# Nanobody variants against a Saccharopolyspora carrier domain

The target is a carrier domain-containing protein from Saccharopolyspora.

Target sequence: MTEDLESVLLALWRETLSHDDLDADSNFFVHGGHSLLGLVMLERVQELTGADLPLADLFECPTPARLGERVRAATADDPAPAPDSPC

Starting nanobody, numbered sequentially along the chain: QVQLQESGGGSVQAGGSLRLSCVASGSSIRFDIMDWYRQAPGKQRELVAGIYLNGAAYYGDFVKGRFTISRDNAKNTVYLQMDSLKPEDTAVYYCAALYITPSDDVDEYWGHGTQVTVSS

Folding the sequences together gives this model.
């Protein structure tokens, strides 16, 4: 990708939540997100990155930075173990 | 320890109504979001409706005003009033609850489901 994955996800956070004042550590559900918006956003994530993530991944990794690690794991050429943290 | 128990499912003819209830027990946690999902045989689970602690609600597109979600925070209970039921609403309906911890983690809990059958 020509853009940082975290920056792509942050843009999706801002678009989905209609909030501009968010950063890579902003929790989707704290900042007005809910399960329906989460499903819509995850469809966009799949379209932009190829990662087909279930809603449970957003619950476990509810920030752009943390979901980015899950996306990298799901799209890696050489599959790696899950990150050390729950995300 | 936290348990979600759905009730109110059953069989009804098309055009009929049902009211589902889901009570959370085993903790005094007040859940930030409570959702209803459904899954028909051979289909993916889909979001029906959800509701925030403050009462703000959201609905899947297929609902089209036929269902109403509500919650009683004192009883840790969420309700789904389903009106104008159609045969395509036949599914197992699941309750889910989300708790945002003080450290901004999200804990999720699921019920066991209740069968809704709508006959034509």
């Amino acid at each position: 990708m020509t853009e940082d994955l975290e920056s792509v996800l942050l843009a999706l956070w801002r678009e989905t939540l209609s909030h501009d004042d968010l950063d890579a550590d902003s929790n989707f559900f704290v900042h007005g997100g809910h399960s329906l918006l989460g499903l819509v956003m995850l469809e966009r994530v799949q379209e932009l990155t190829g990662a087909d993530l279930p809603l449970a991944d957003l619950f476990e990794c509810p920030t752009p930075a943390r979901l980015g690690e899950r996306v990298r794991a799901a799209t890696a050429d050489d599959p790696a173990p899950a990150p050390d943290s729950p995300c | 320890q936290v348990q979600l128990q759905e009730s109110g499912g059953g069989s009804v003819q098309a055009g009929g109504s049902l009211r589902l209830s889901c009570v959370a027990s085993g903790s005094s946690i007040r859940f930030d979001i409570m959702d209803w999902y459904r899954q028909a045989p051979g289909k993916q689970r889909e979001l029906v409706a959800g509701i925030y602690l403050n009462g703000a609600a959201y609905y899947g597109d297929f609902v089209k005003g036929r269902f109403t979600i509500s919650r009683d925070n004192a009883k840790n209970t969420v309700y789904l009033q389903m009106d104008s039921l159609k045969p395509e609403d036949t599914a197992v309906y699941y309750c889910a609850a989300l708790y945002i911890t003080p450290s901004d983690d999200v804990d999720e809990y699921w019920g066991h489901g209740t069968q809704v059958t709508v006959s034509s």

All structures, and every gain, loss or neutral effect described here, are computational estimates rather than measurements.

## 1. Ile100Pro and Glu108Trp

Problem: What do Ile100Pro and Glu108Trp, both in the nanobody's CDR3 loop, do to the starting design?

Solution: The modelled interface deteriorates sharply, and the starting design remains the template. Its Ile100 packs against target Phe29 and Val30, and its Glu108 against target Phe59. The variant has no reliable pose in which to compare these contacts. Proline may distort the loop or tryptophan may be too bulky, but their effects cannot be separated.

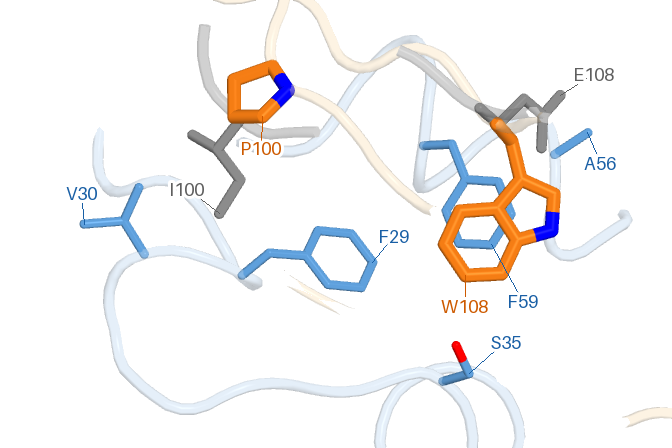
Ile100Pro and Glu108Trp overlaid on the template pose near target Phe29, Val30 and Phe59, with old side chains gray, new ones orange and target residues blue. The close-ups each come from a single predicted structure, whose polar contacts are dashed; the text follows the consensus of the predictions, so the two can differ.

## 2. Tyr58Phe

Problem: How does the nanobody respond to Tyr58Phe in CDR2?

Solution: The variant ranks far lower and is discarded. Tyr58 rests against target His34 and Leu36, whereas the Phe58 variant cannot be placed with confidence. Only a hydroxyl group is removed, and it has no identified hydrogen bond to the target, so the contacts do not explain the drop.

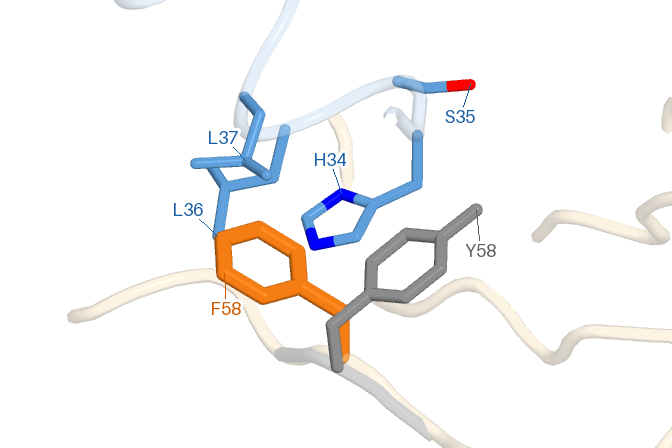
Tyr58Phe overlaid on the template pose beside target His34, Ser35 and Leu36.

## 3. Glu108Ile

Problem: What follows from Glu108Ile alone in CDR3?

Solution: The modelled interface improves, and this variant becomes the template. Glu108 lies against target Phe59 but also brings its negative charge near target Glu60. Ile108 keeps the Phe59 contact, and the binder's Val106 gains one with target Phe29. A nonpolar side chain probably suits the aromatic ring better while relieving the charge repulsion.

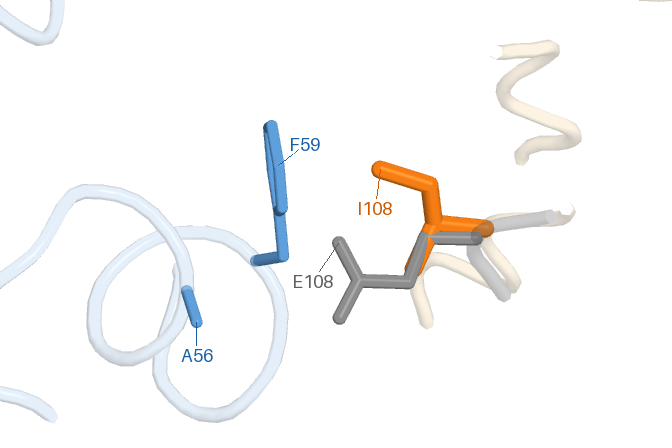
Glu108Ile beside target Ala56 and Phe59.

## 4. Leu98Gly

Problem: What is the effect of Leu98Gly in CDR3?

Solution: The replacement is predicted to be harmful and is not kept. Leu98 packs against both Phe29 and Phe59 of the target. With Gly98 the nanobody adopts another pose, in which this residue only grazes target Leu36. The leucine side chain appears to help anchor the loop on the two rings.

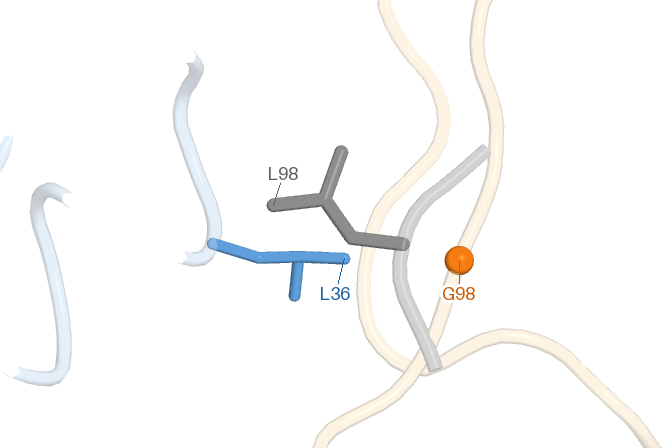
Leu98Gly near target Leu36, with the earlier binder overlaid on the new pose.

## 5. Tyr99His

Problem: How does Tyr99His, one position further along CDR3, compare with the template?

Solution: The ranking is essentially unchanged, and the template keeps Tyr99. Neither tyrosine nor histidine makes lasting contact with the target here, which probably explains why the exchange matters so little.

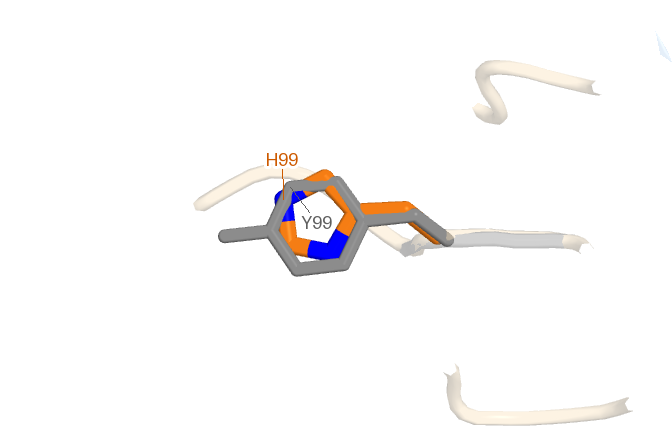
Tyr99His, with no target residue close enough to draw.

## 6. Leu98Ser and Val106Leu

Problem: What happens when CDR3 carries Leu98Ser and Val106Leu?

Solution: The pair ranks much lower, so neither is retained. In the template, Leu98 and Val106 both touch target Phe29 and Phe59, and Val106 also reaches target Pro62. The variant yields no dependable pose. Small, polar serine could weaken this hydrophobic cluster, in line with the glycine result, though the larger residue at 106 may also contribute.

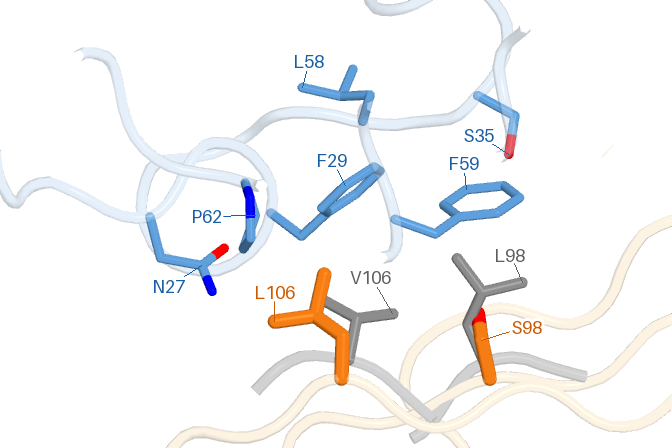
Leu98Ser and Val106Leu overlaid on the template pose near target Phe29, Phe59 and Pro62.

## 7. Tyr58Asp and Val106Met

Problem: How do Tyr58Asp in CDR2 and Val106Met in CDR3 fare together?

Solution: They are predicted to be very harmful, and the template stands. Tyr58 normally covers target His34 and Leu36, while Val106 meets target Phe29, Phe59 and Pro62. No convincing pose emerges for the variant. Aspartate trades a ring for a charge, and methionine is longer and more flexible than valine, so either could disturb the packing.

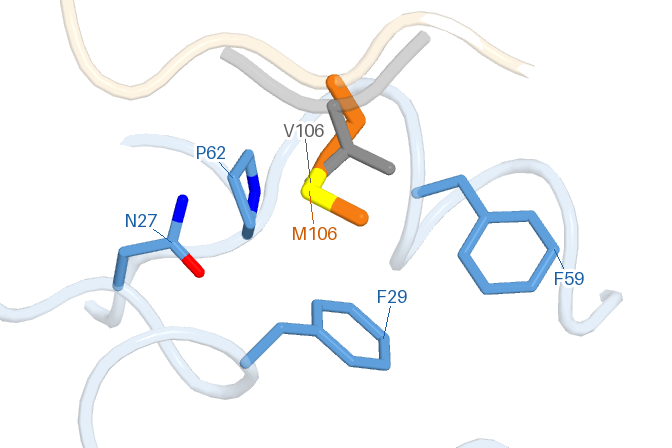
Val106Met near target Phe29, Phe59 and Pro62.

## 8. Asp35Gln and Ile108Leu

Problem: What comes of combining Asp35Gln in CDR1 with Ile108Leu in CDR3?

Solution: The modelled interface deteriorates severely, and both replacements are dropped. The template's Asp35 forms a hydrogen bond with target Ser35, and its Ile108 touches target Phe59. The variant's placement is uncertain. Leucine is the milder chemical change, so suspicion falls on the longer, uncharged glutamine, although this pair cannot settle the matter.

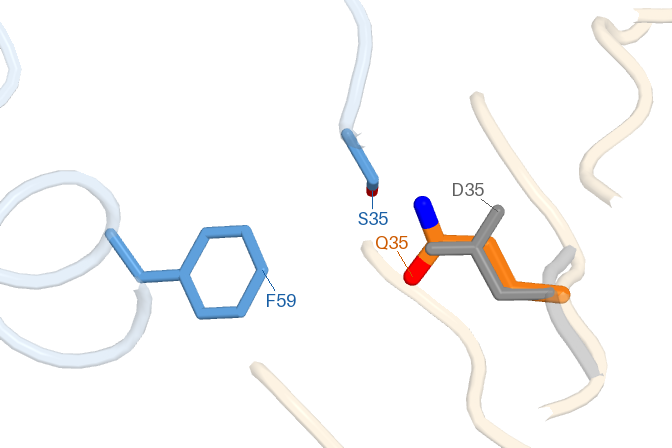
Asp35Gln overlaid on the template pose near target Ser35 and Phe59.

## 9. Tyr52Phe and Leu98Asn

Problem: Where does a variant with Tyr52Phe in CDR2 and Leu98Asn in CDR3 rank?

Solution: It ranks far below the template and is set aside. Tyr52 packs against target His34 and hydrogen-bonds to the backbone of target Gly32 and Gly33, bonds that a phenylalanine side chain cannot make. Asn98 puts a polar amide where leucine meets target Phe29 and Phe59. Both are plausible causes, and there is no trustworthy pose to distinguish them.

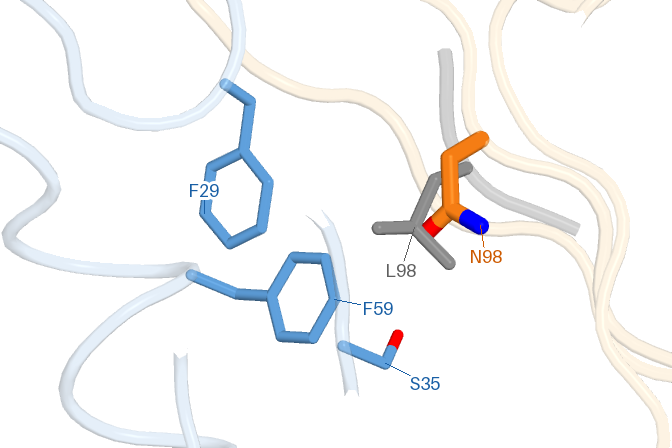
Leu98Asn near target Phe29, Ser35 and Phe59.

## 10. Asp35Thr and Tyr58Asn

Problem: What do Asp35Thr in CDR1 and Tyr58Asn in CDR2 do in combination?

Solution: A large deterioration of the modelled interface leaves the template in place. The binder's Asp35 bonds to target Ser35, and its Tyr58 packs against the flanking target residues His34 and Leu36. Threonine lacks the carboxylate and asparagine lacks the ring, so the hold on this stretch may loosen at two points. The variant has no well-defined pose to confirm this.

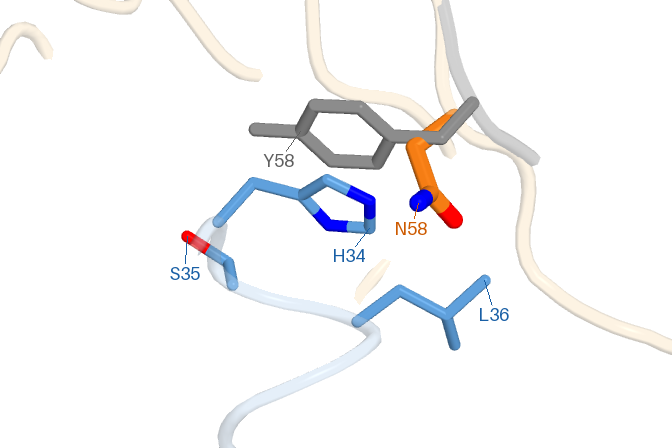
Tyr58Asn overlaid on the template pose beside target His34, Ser35 and Leu36.

## 11. Tyr58Lys

Problem: How does the single CDR2 replacement Tyr58Lys turn out?

Solution: It is predicted to be strongly harmful, and Tyr58 stays. With lysine, the complex no longer has a credible pose. A flexible, charged chain may be a poor substitute for the flat ring against target His34 and Leu36, but the phenylalanine result suggests that a ring alone is not enough.

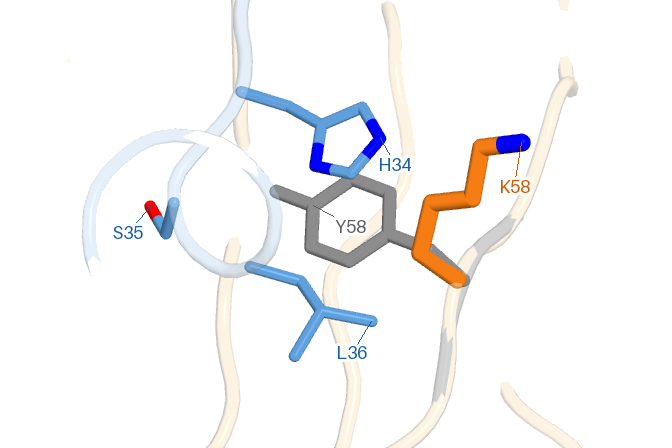
Tyr58Lys overlaid on the template pose beside target His34, Ser35 and Leu36.

## 12. Ile29Val

Problem: What does Ile29Val in CDR1 do to the ranking?

Solution: The replacement is predicted to be harmless but brings no clear gain, so it is not adopted. Binder position 29 has no persistent target contact with either residue, and shortening it by one carbon presumably leaves the interface undisturbed.

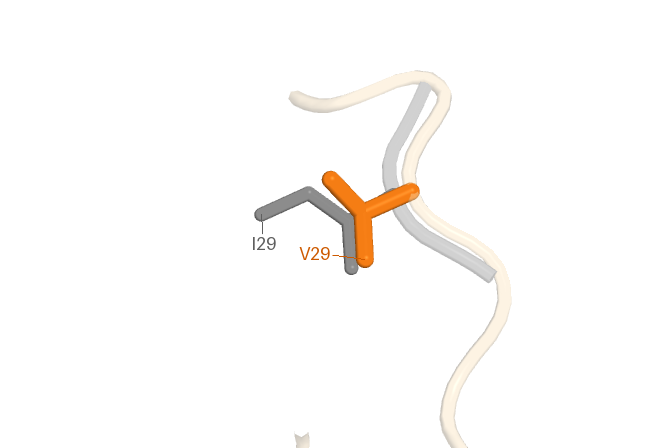
Ile29Val, with no target residue near enough to show.

## 13. Tyr52Lys and Ile108Ala

Problem: What is the result of Tyr52Lys in CDR2 together with Ile108Ala in CDR3?

Solution: The modelled interface improves greatly, and the variant becomes the template. Like tyrosine, Lys52 packs against target His34 and bonds to the backbone of target Gly32, though the bond to Gly33 is lost. Ala108 still touches target Phe59. Elsewhere, the binder's Ile33 gains a contact with target Phe29, and its Tyr58 gains one with target Ser35.

Lysine offers a hydrocarbon stem for packing and an amino group suited to a backbone carbonyl, while the smaller alanine may let the nanobody settle closer. Neither replacement is tested alone, so the credit belongs to the pair.

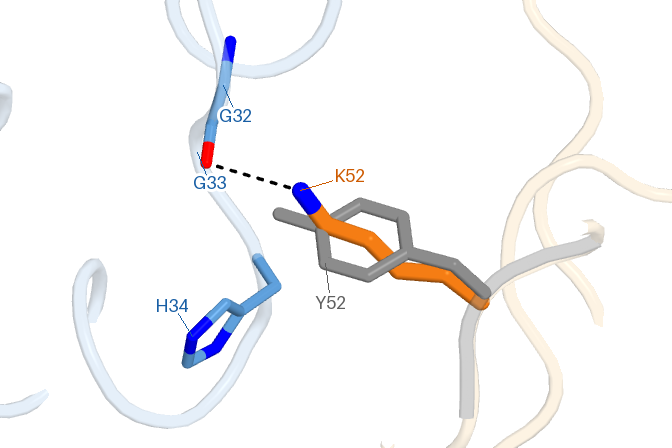
Tyr52Lys beside target Gly32, Gly33 and His34.

## 14. Asp35Gln and Asp105Ala

Problem: How does this template respond to Asp35Gln in CDR1 and Asp105Ala in CDR3?

Solution: The variant ranks much lower and is not carried forward. In the template, Asp35 hydrogen-bonds to target Ser35, and Asp105 forms a salt bridge with target Arg66, which alanine cannot do. No reliable pose remains. Every variant replacing Asp35 so far has fared this way, suggesting that it matters, though each has a second replacement.

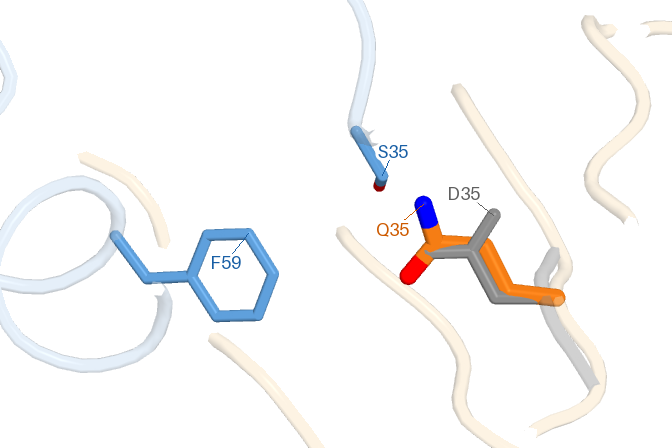
Asp35Gln overlaid on the template pose near target Ser35 and Phe59.

## 15. Lys52Arg and Asp105Ser

Problem: What changes with Lys52Arg in CDR2 and Asp105Ser in CDR3?

Solution: The modelled interface deteriorates, so the template keeps Lys52 and Asp105. Arg52 bonds to the backbone of both Gly32 and Gly33 in the target, but gives up the packing against His34. Ser105 loses the salt bridge to target Arg66 and merely brushes target Asn27. The extra hydrogen bond apparently does not offset these losses, whose separate costs are unknown.

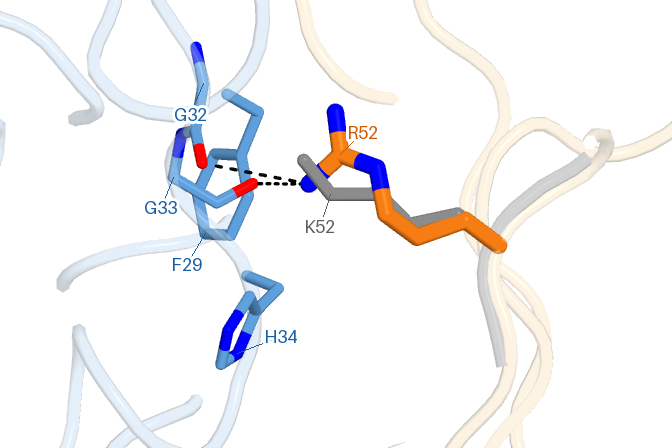
Lys52Arg near target Phe29, Gly32, Gly33 and His34.

## 16. Leu53Ser and Tyr58Phe

Problem: How do Leu53Ser and Tyr58Phe, both in CDR2, compare with the template?

Solution: This variant ranks lower and is not adopted. Binder position 53 has no stable target contact before or after, and Phe58 keeps tyrosine's packing against target His34, Ser35 and Leu36. However, the binder's Ile33 loses touch with target Phe29, hinting at a small shift. The result agrees with the earlier preference for tyrosine at 58, but Ser53 could act indirectly.

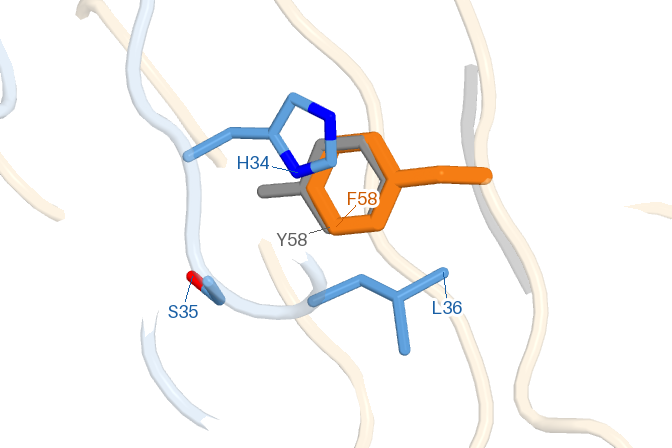
Tyr58Phe beside target His34, Ser35 and Leu36.

## The resulting design

The best design overall is variant 13, which differs from the start by Tyr52Lys and Glu108Ala. It ranks far higher than the starting nanobody, and its interface is predicted with confidence.

Final sequence: QVQLQESGGGSVQAGGSLRLSCVASGSSIRFDIMDWYRQAPGKQRELVAGIKLNGAAYYGDFVKGRFTISRDNAKNTVYLQMDSLKPEDTAVYYCAALYITPSDDVDAYWGHGTQVTVSS

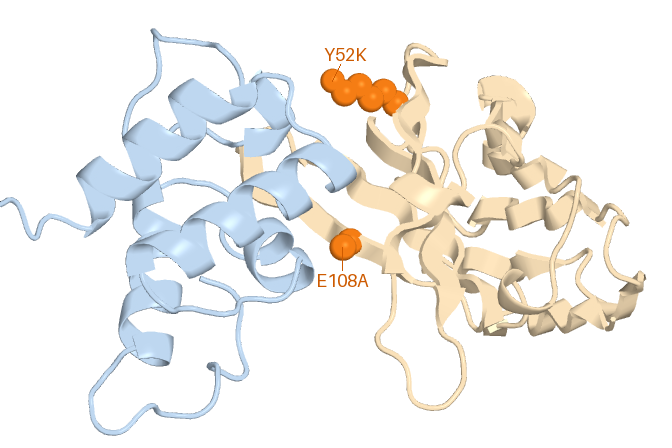
The whole final complex, with the target pale blue, the binder pale orange and the side chains that differ from the start as orange spheres.

## What the target asks of a binder

The predictions favor nonpolar side chains over the target's helical residues Phe29, Val30 and Phe59 and its loop residue Pro62. The binder supplies them through Ile33, Leu98, Ile100 and Val106. At binder position 108, near target Phe59 and Glu60, they favor an uncharged residue: isoleucine is predicted to be helpful, and alanine belongs to the best combination.

Along target Gly32 to Leu36, the models favor a mix of packing and hydrogen bonding. The binder's Lys52 provides both, its Asp35 bonds to target Ser35, and its Tyr58 outranks every alternative tried. Framework residues Tyr37 and Leu47 add packing against target leucines, while binder Asp104 bonds through its backbone to target Asn27 and Asp105 pairs with target Arg66.

The predictions argue against replacing Tyr58, putting glycine at 98 or placing a negative charge near target Glu60. On evidence from paired replacements only, they also discourage polar residues at 98, proline at 100, larger residues at 106 and the loss of Asp35 or Asp105. The conservative changes at binder positions 29 and 99, which make no lasting target contact, have little predicted effect.